Client: What is the target, and where is its site?

Consultant: It is a cyanobacterial protein containing a polymerase nucleotidyl transferase domain. The site spans a phenylalanine-rich helix, a nearby strand and adjoining loops.

Client: The target sequence is: MRKLDALKLVKSHQEELQKLGVKSLNLFGSVARDQANSQSDVDILVELDESIGFFDFFRIKHYLEDLFQCPVDLGTVDALKEHLRQPILEEAIHVF

The starting antibody Fv is: VH: QVQLVESGPGLVQPSQSLSITCTVSGFSLTDYDVHWVRQSPGKGLEWLGVIDYKGEISYNAAFISRLSITKDNSKSQVFFKMNSLQPNDTAVYYCDRDNGGEFRMDYWGQGTLVTVSA VL: DVLMTQSPLSLPVSLGDQASISCRSSQTLGPLTAALFFEWYLQKPGQSPKLLIYKGSKRFYGVPDRFSGSGSGTDFTLKISRVEAEDLGVYYCFQPFDGSATFGGGTKLEIK

This is the structural model for those sequences.
Amino acid sequence: MRKLDALKLVKSHQEELQKLGVKSLNLFGSVARDQANSQSDVDILVELDESIGFFDFFRIKHYLEDLFQCPVDLGTVDALKEHLRQPILEEAIHVF
Amino acid sequence: QVQLVESGPGLVQPSQSLSITCTVSGFSLTDYDVHWVRQSPGKGLEWLGVIDYKGEISYNAAFISRLSITKDNSKSQVFFKMNSLQPNDTAVYYCDRDNGGEFRMDYWGQGTLVTVSA
Amino acid sequence: DVLMTQSPLSLPVSLGDQASISCRSSQTLGPLTAALFFEWYLQKPGQSPKLLIYKGSKRFYGVPDRFSGSGSGTDFTLKISRVEAEDLGVYYCFQPFDGSATFGGGTKLEIK
Repeated sequence: MRKLDALKLVKSHQEELQKLGVKSLNLFGSVARDQANSQSDVDILVELDESIGFFDFFRIKHYLEDLFQCPVDLGTVDALKEHLRQPILEEAIHVF
Repeated sequence: QVQLVESGPGLVQPSQSLSITCTVSGFSLTDYDVHWVRQSPGKGLEWLGVIDYKGEISYNAAFISRLSITKDNSKSQVFFKMNSLQPNDTAVYYCDRDNGGEFRMDYWGQGTLVTVSA
Repeated sequence: DVLMTQSPLSLPVSLGDQASISCRSSQTLGPLTAALFFEWYLQKPGQSPKLLIYKGSKRFYGVPDRFSGSGSGTDFTLKISRVEAEDLGVYYCFQPFDGSATFGGGTKLEIK
């Protein structure tokens, strides 16, 4: 997935993602570096509404996997260790 | 005080259905998810499924063809049904509470032993 | 199907020893996802399992700080810095996956 194609897909589905409980979404890893190939996962960090549990998390993951037609490695910003947050977010592309 | 209590038949004949009722107290089924887990000497702990606070259900894929979970929020009861029991379904069956839907099974019932005749 | 393999199956100790228990899964949900829902449970003799560690490393309410969890991907470890008599029992790792959730086979912590 090319970086610009990933950005376009996510942005065009922002309202649906927000209805699912996504407050913000960041791309990182090989897609953010524009180095992804057909075997690459899409690495995504989100901030979620406080009410989001396991099943809603996997609904979001599956929605994104359907959108990208490839595996998605989904994580949350608050699950990152404090010292890792800033370096990862500096690499990341904030979509919304 | 949070409590979950399983009530089941004890003994089941082969090929029959198992029904267990989980009665909860100290919390509302509209706020918490309830999971089902069994424990047997041969297979250890096995996760069977969950009904979430909204009433949506996920089953372990290995059991989905014979498992049904429902609940009645007003009675504070969760109902577990499993069809076509065989002797290797002999286990202690637990219901347990998930804190905030994060798969943190923080309170467990004492369990109910279900024996399937050989 | 996902397998969760614990090592060792039995861990004999003296009181005050360090203890280390491994859990390896046959699959990962990904580096970012695997730890989010990874847990350790303790089942003492005659009791139901009790939650010890969630999100791979966070101690549940009332769990002493001698318990620590670590790991990512497919490999997770539980450590007990000084084993006390109340720590004896069977330890289980646990992780949900898409369409399933799997416990490890257990590690029995027992007196030598």

Consultant: I call its heavy and light chains HC and LC, and number each chain sequentially. Residues without either label belong to the target. Every effect rests on a model's assessment of the interface, so structures and outcomes alike are computed, not measured.

Client: The first trial is LC T33I. The threonine lies against F57 and hydrogen-bonds to the L74 backbone.

Consultant: Predicted binding is essentially unchanged, so the starting design remains the incumbent. Isoleucine only grazes L74 and G75, suggesting that the hydroxyl's bond is dispensable here.

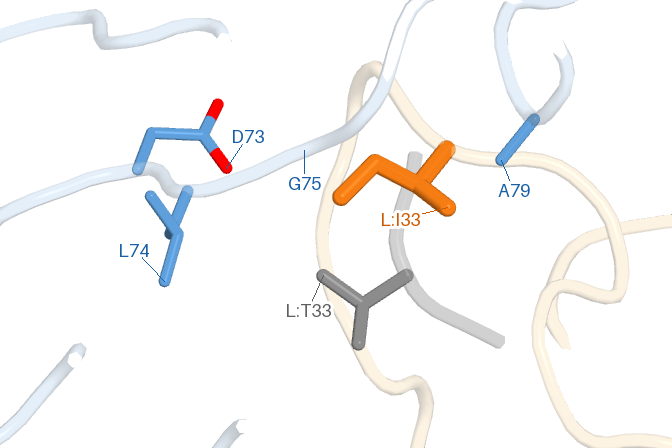
LC T33I near target D73, L74, G75 and A79, with the old binder overlaid on the new pose, the old side chain gray, the new orange and the target blue. Here and below, any dashes link polar atoms that lie close in one sampled model; the text goes by what most predictions agree on, which may be fewer bonds.

Client: What about LC L32F, T33G and L36F together? LC L32 nestles against F28 and D73 to G75, LC T33 meets F57 and L74, and LC L36 touches F57 and A79.

Consultant: This version is predicted to bind much more weakly. Its placement is uncertain, so new contacts cannot be read. Two added rings may crowd the site, but no edit can be singled out.

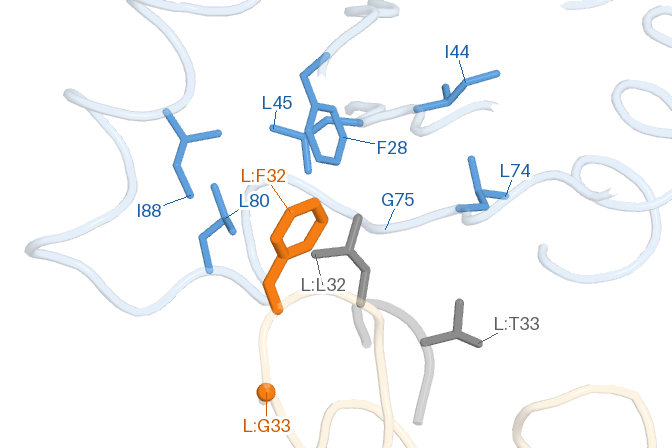
LC L32F and T33G with target F28, L45, L74 and G75.

Client: And LC L36Y alone, replacing the leucine against F57 and A79?

Consultant: Predicted binding is weaker, and the model cannot settle on an arrangement. Tyrosine may be too bulky for that space.

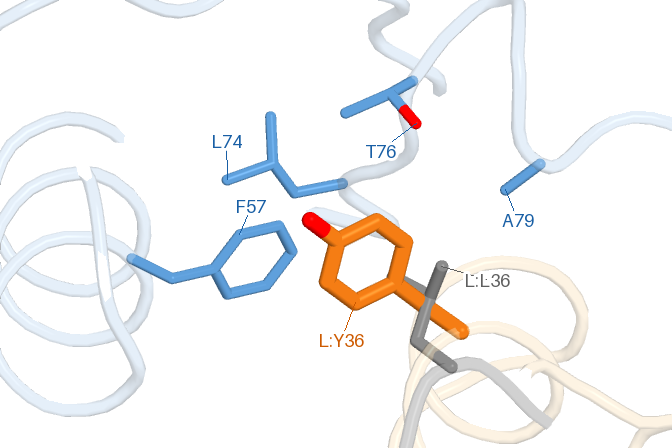
LC L36Y with target F57, L74, T76 and A79.

Client: Next come HC D33G, HC F103I and LC L32G. The aspartate has no steady partner, the phenylalanine meets F54 and F55, and the leucine covers F28 and the D73 strand.

Consultant: The design is predicted to bind more weakly, with no reliable placement. Shrinking two hydrophobic side chains plausibly costs buried surface, though their shares are unknown.

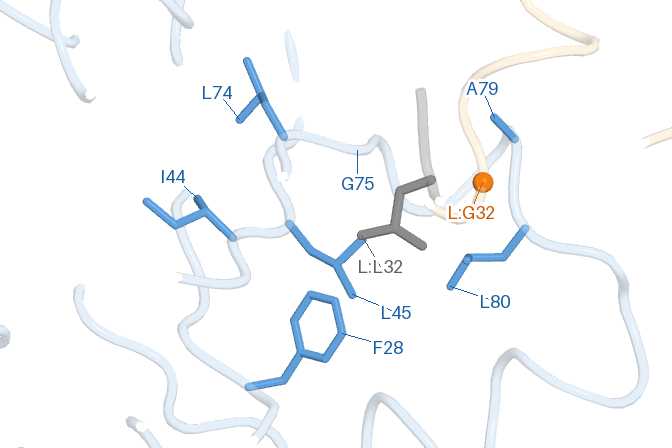
LC L32G with target F28, L45, L74 and G75.

Client: How about HC N99V with LC P31G? The asparagine has no lasting target contact, and the proline only brushes D73.

Consultant: Predicted binding is far weaker, and the complex is poorly defined. The old contacts do not explain this; either residue might help shape its loop.

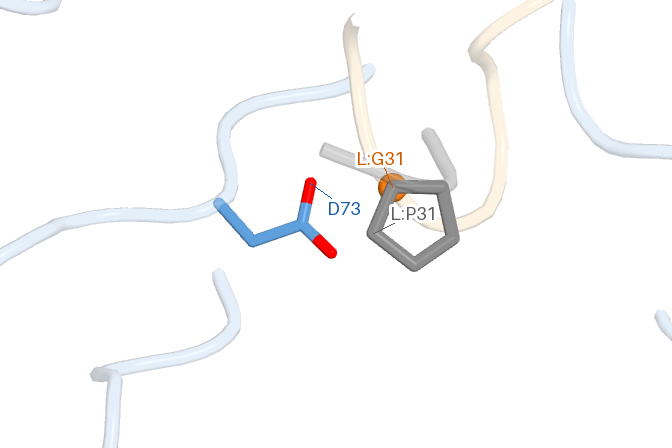
LC P31G beside target D73.

Client: What does LC L32N do? That leucine sits against F28 and the strand, its backbone bonding to D73.

Consultant: It is predicted to bind more weakly, in a position too uncertain to interpret. Asparagine is similar in size but polar, so this spot probably needs leucine's nonpolar character as well as its fit.

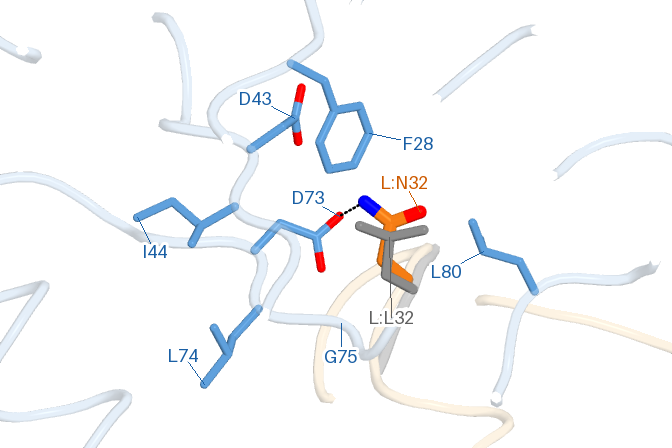
LC L32N with target F28, D73, L74 and G75.

Client: LC D98 hydrogen-bonds to H62. What happens with LC D98Y?

Consultant: Predicted binding holds about level, and the incumbent stays. Tyrosine rests against F58 and H62, perhaps trading the hydrogen bond for ring contact of similar value.

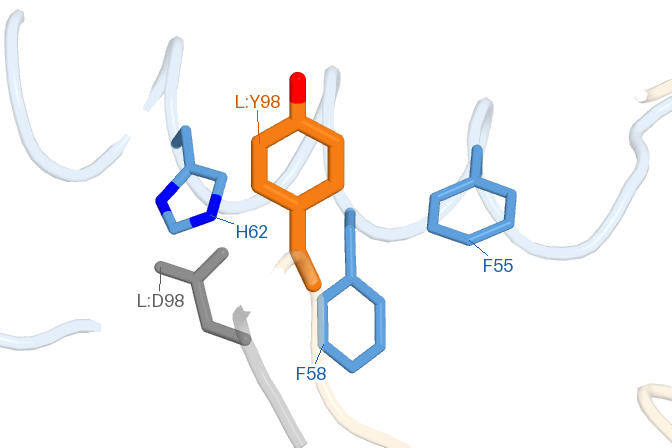
LC D98Y with target F55, F58 and H62.

Client: Consider LC L36Q, F37Y and D98T. The leucine touches F57 and A79, the phenylalanine F54 and F57, and the aspartate H62.

Consultant: Together they are predicted to bind far more weakly, and no dependable complex emerges. Adding polar groups beside the target's phenylalanines could be costly, but the edits are not separated.

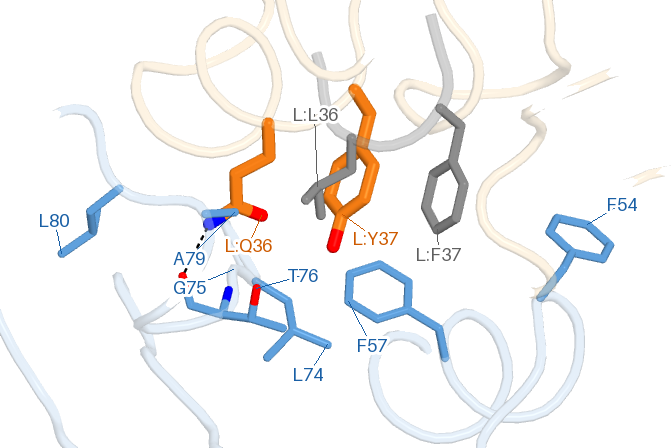
LC L36Q and F37Y with target F54, F57, T76 and A79.

Client: Now HC G100L, LC P31H and LC L36S. The glycine skims G53, the proline skims D73, and the leucine meets F57 and A79.

Consultant: There is little change in predicted binding, so none is kept. HC L100 brushes E50 to G53, and LC S36 bonds to the T76 backbone. The backbones of LC H31 and T33 bond to D73, while LC K55 reaches D78 and A79. These gains may offset the lost leucine contacts.

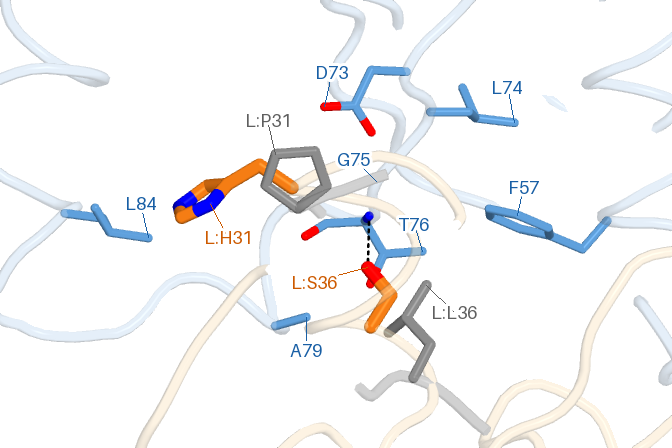
LC L36S and P31H with target F57, D73, T76 and A79.

Client: What of HC D52S, I57L and G100L? The aspartate lightly touches F55, the isoleucine has no steady contact, and the glycine grazes G53.

Consultant: This design is predicted to bind more tightly and becomes the incumbent. HC S52 and E56 settle against F55, which HC L57 brushes, and HC L100 skims E50 to G53. The backbone bond from HC G101 moves from F54 to I52, and LC F37 leaves F54. Removing a charge beside F55 may help, although the credit belongs to the set.

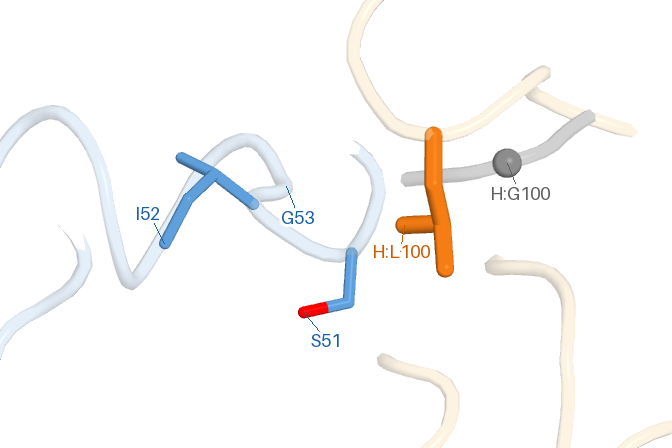
HC G100L with target S51, I52 and G53.

Client: Then LC T33Y? In this incumbent the threonine touches F57, bonds to D73 through its backbone, and bonds to the L74 backbone through both backbone and side chain.

Consultant: Predicted binding is weaker. Tyrosine keeps the D73 bond and meets F58, but loses F57 and the L74 bonds. Since isoleucine is tolerated in the starting design, ring bulk is a likelier cause than the missing threonine hydroxyl.

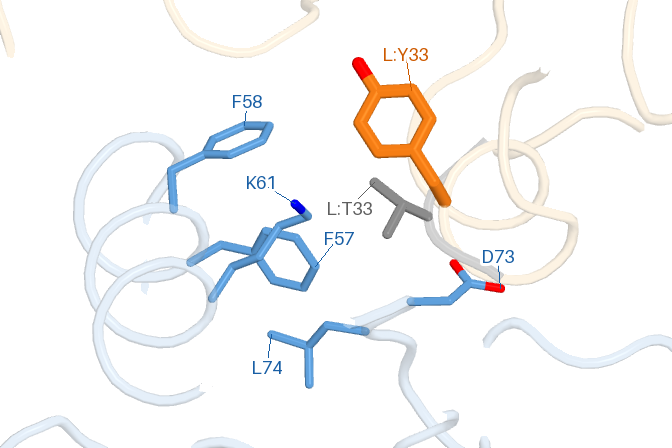
LC T33Y with target F57, F58, K61, D73 and L74.

Client: How do HC S58A and LC P31T fare? The serine lies against F55, and the proline just reaches D73.

Consultant: Predicted binding is stronger, and both join the incumbent. Alanine keeps the F55 contact, and the LC T31 backbone bonds to D73. HC L100 also gains I52, and LC L29 gains F58. A methyl may suit the ring better, and replacing proline frees a backbone NH; either could contribute.

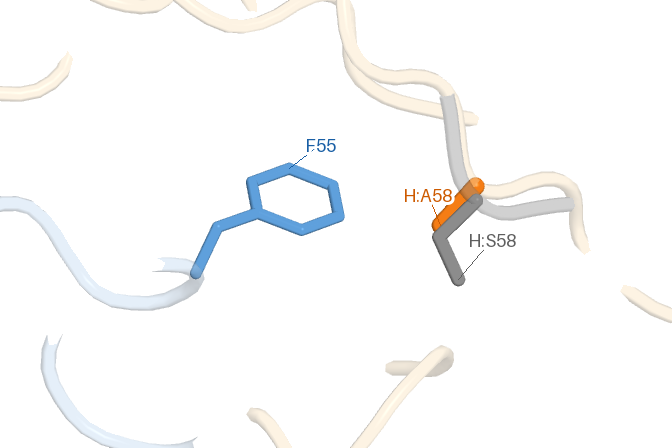
HC S58A beside target F55.

Client: Take HC K54R, HC L100G and LC L32T. The lysine forms a salt bridge with D56 near R59, HC L100 covers S51 to G53, and LC L32 meets L45, D73 and G75.

Consultant: The result is predicted to bind much more weakly. Arginine loses the bridge yet stays near the positive R59, and glycine merely grazes I52. LC T32 touches F28 and L80 and bonds to D73, but LC T33 loses its backbone bonds to the strand and LC F37 leaves F58. Several losses probably add up.

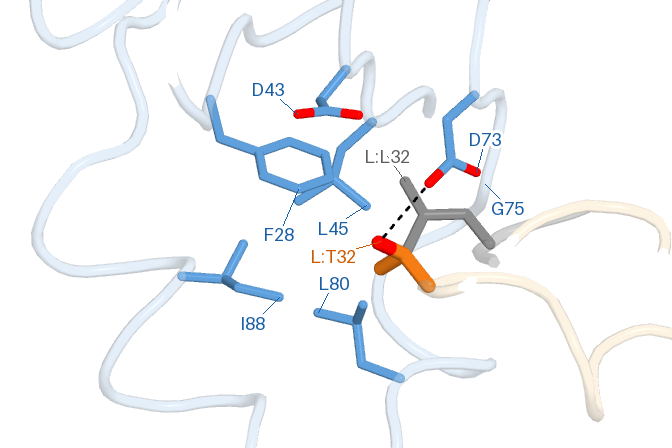
LC L32T with target F28, L45, D73, G75 and L80.

Client: And HC L100M with LC F37W? The leucine lies along S51 to G53, and the phenylalanine against F57 and F58.

Consultant: Here predicted binding is weaker. Methionine only skims that loop, and tryptophan meets F54 and F57. HC Y53 loses a bond to D56, while the HC G101 backbone switches from I52 to F54. Either replacement may disturb the fit.

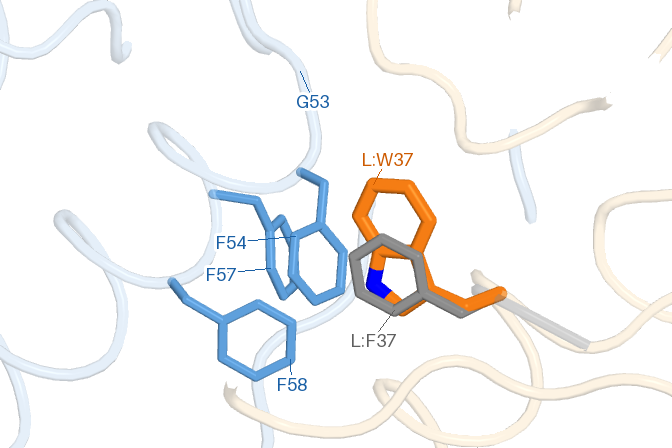
LC F37W with target G53, F54, F57 and F58.

Client: LC P96 rests against F54. What about LC P96R?

Consultant: It is predicted to bind much more tightly, making it the new incumbent. Arginine also rests against F54; LC T33 gains K61, while HC L100 loses I52 and G53. These contacts do not explain so large an effect. A cation–aromatic interaction or a change in loop shape is possible.

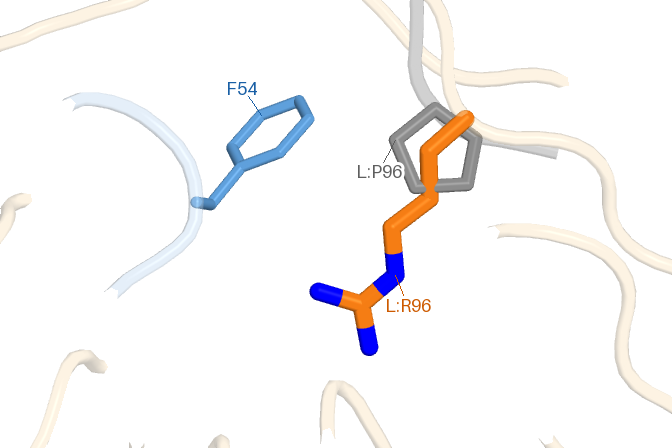
LC P96R beside target F54.

Client: What follows from HC D33S, HC F103E and LC F97L? The aspartate brushes G53 and F54, HC F103 sits against I52, G53 and F57, and LC F97 grazes F54 and F58.

Consultant: Predicted binding is far weaker. Neither HC S33 nor HC E103 holds a steady contact, while LC L97 grazes the same rings. HC H35 gains F54, and LC L32 loses L45. Putting a charge in place of a ring at this hydrophobic patch is the likeliest cause, though it is not isolated.

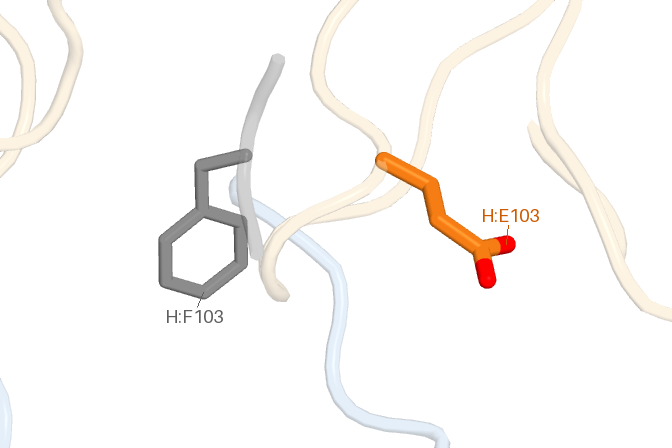
HC F103E, with the old binder overlaid on the new pose and no target residue near enough to draw.

Client: And LC K55Y? The lysine forms a salt bridge with D78 and touches A79.

Consultant: Predicted binding is much the same, so lysine stays. Tyrosine lies against D78 and A79, and LC K58 also loses its D78 bridge. Added contacts, including HC Y53 with the S51 backbone and HC L100 with I52, may compensate.

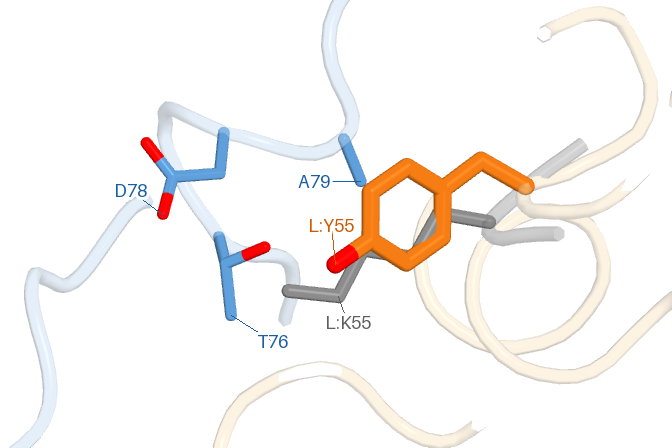
LC K55Y with target T76, D78 and A79.

Client: Which design is best overall?

Consultant: The one carrying HC D52S, I57L, S58A and G100L with LC P31T and P96R. It is predicted to bind much more tightly than the starting design, with a confidently modelled interface.

Its sequence is: VH: QVQLVESGPGLVQPSQSLSITCTVSGFSLTDYDVHWVRQSPGKGLEWLGVISYKGELAYNAAFISRLSITKDNSKSQVFFKMNSLQPNDTAVYYCDRDNLGEFRMDYWGQGTLVTVSA VL: DVLMTQSPLSLPVSLGDQASISCRSSQTLGTLTAALFFEWYLQKPGQSPKLLIYKGSKRFYGVPDRFSGSGSGTDFTLKISRVEAEDLGVYYCFQRFDGSATFGGGTKLEIK

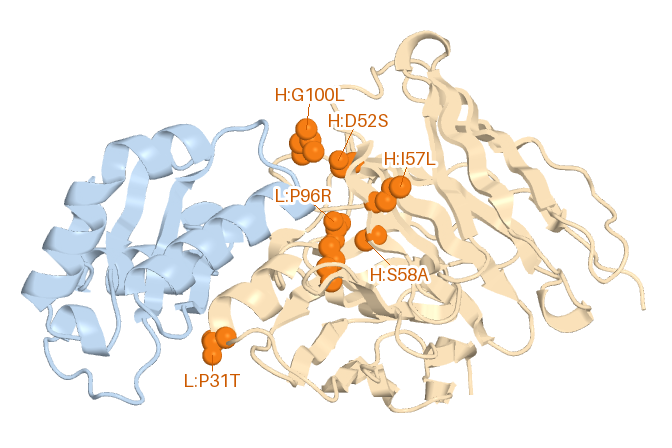
The final complex, with the target pale blue, the binder pale orange and side chains that differ from the start as orange spheres.

Client: What does this target want from a binder?

Consultant: The predictions favor close, largely nonpolar coverage of F54, F55, F57 and F58. That means small uncharged residues at HC 52 and 58, phenylalanines at HC 103 and LC 37, and leucine at HC 100 by the neighboring loop, although these preferences come from combined edits. Arginine at LC 96, against F54, is the clearest single gain.

Along the D73 strand, they favor backbone hydrogen bonds from LC 31 to 33, leucine at LC 32 and a compact side chain at LC 33. HC K54 and E56 complement D56 and R59, whereas LC 55 and 98 accept tyrosine in place of a charge. The predictions argue against bulky rings at LC 33 and 36, a polar replacement at LC 32 and, less certainly, an acid at HC 103.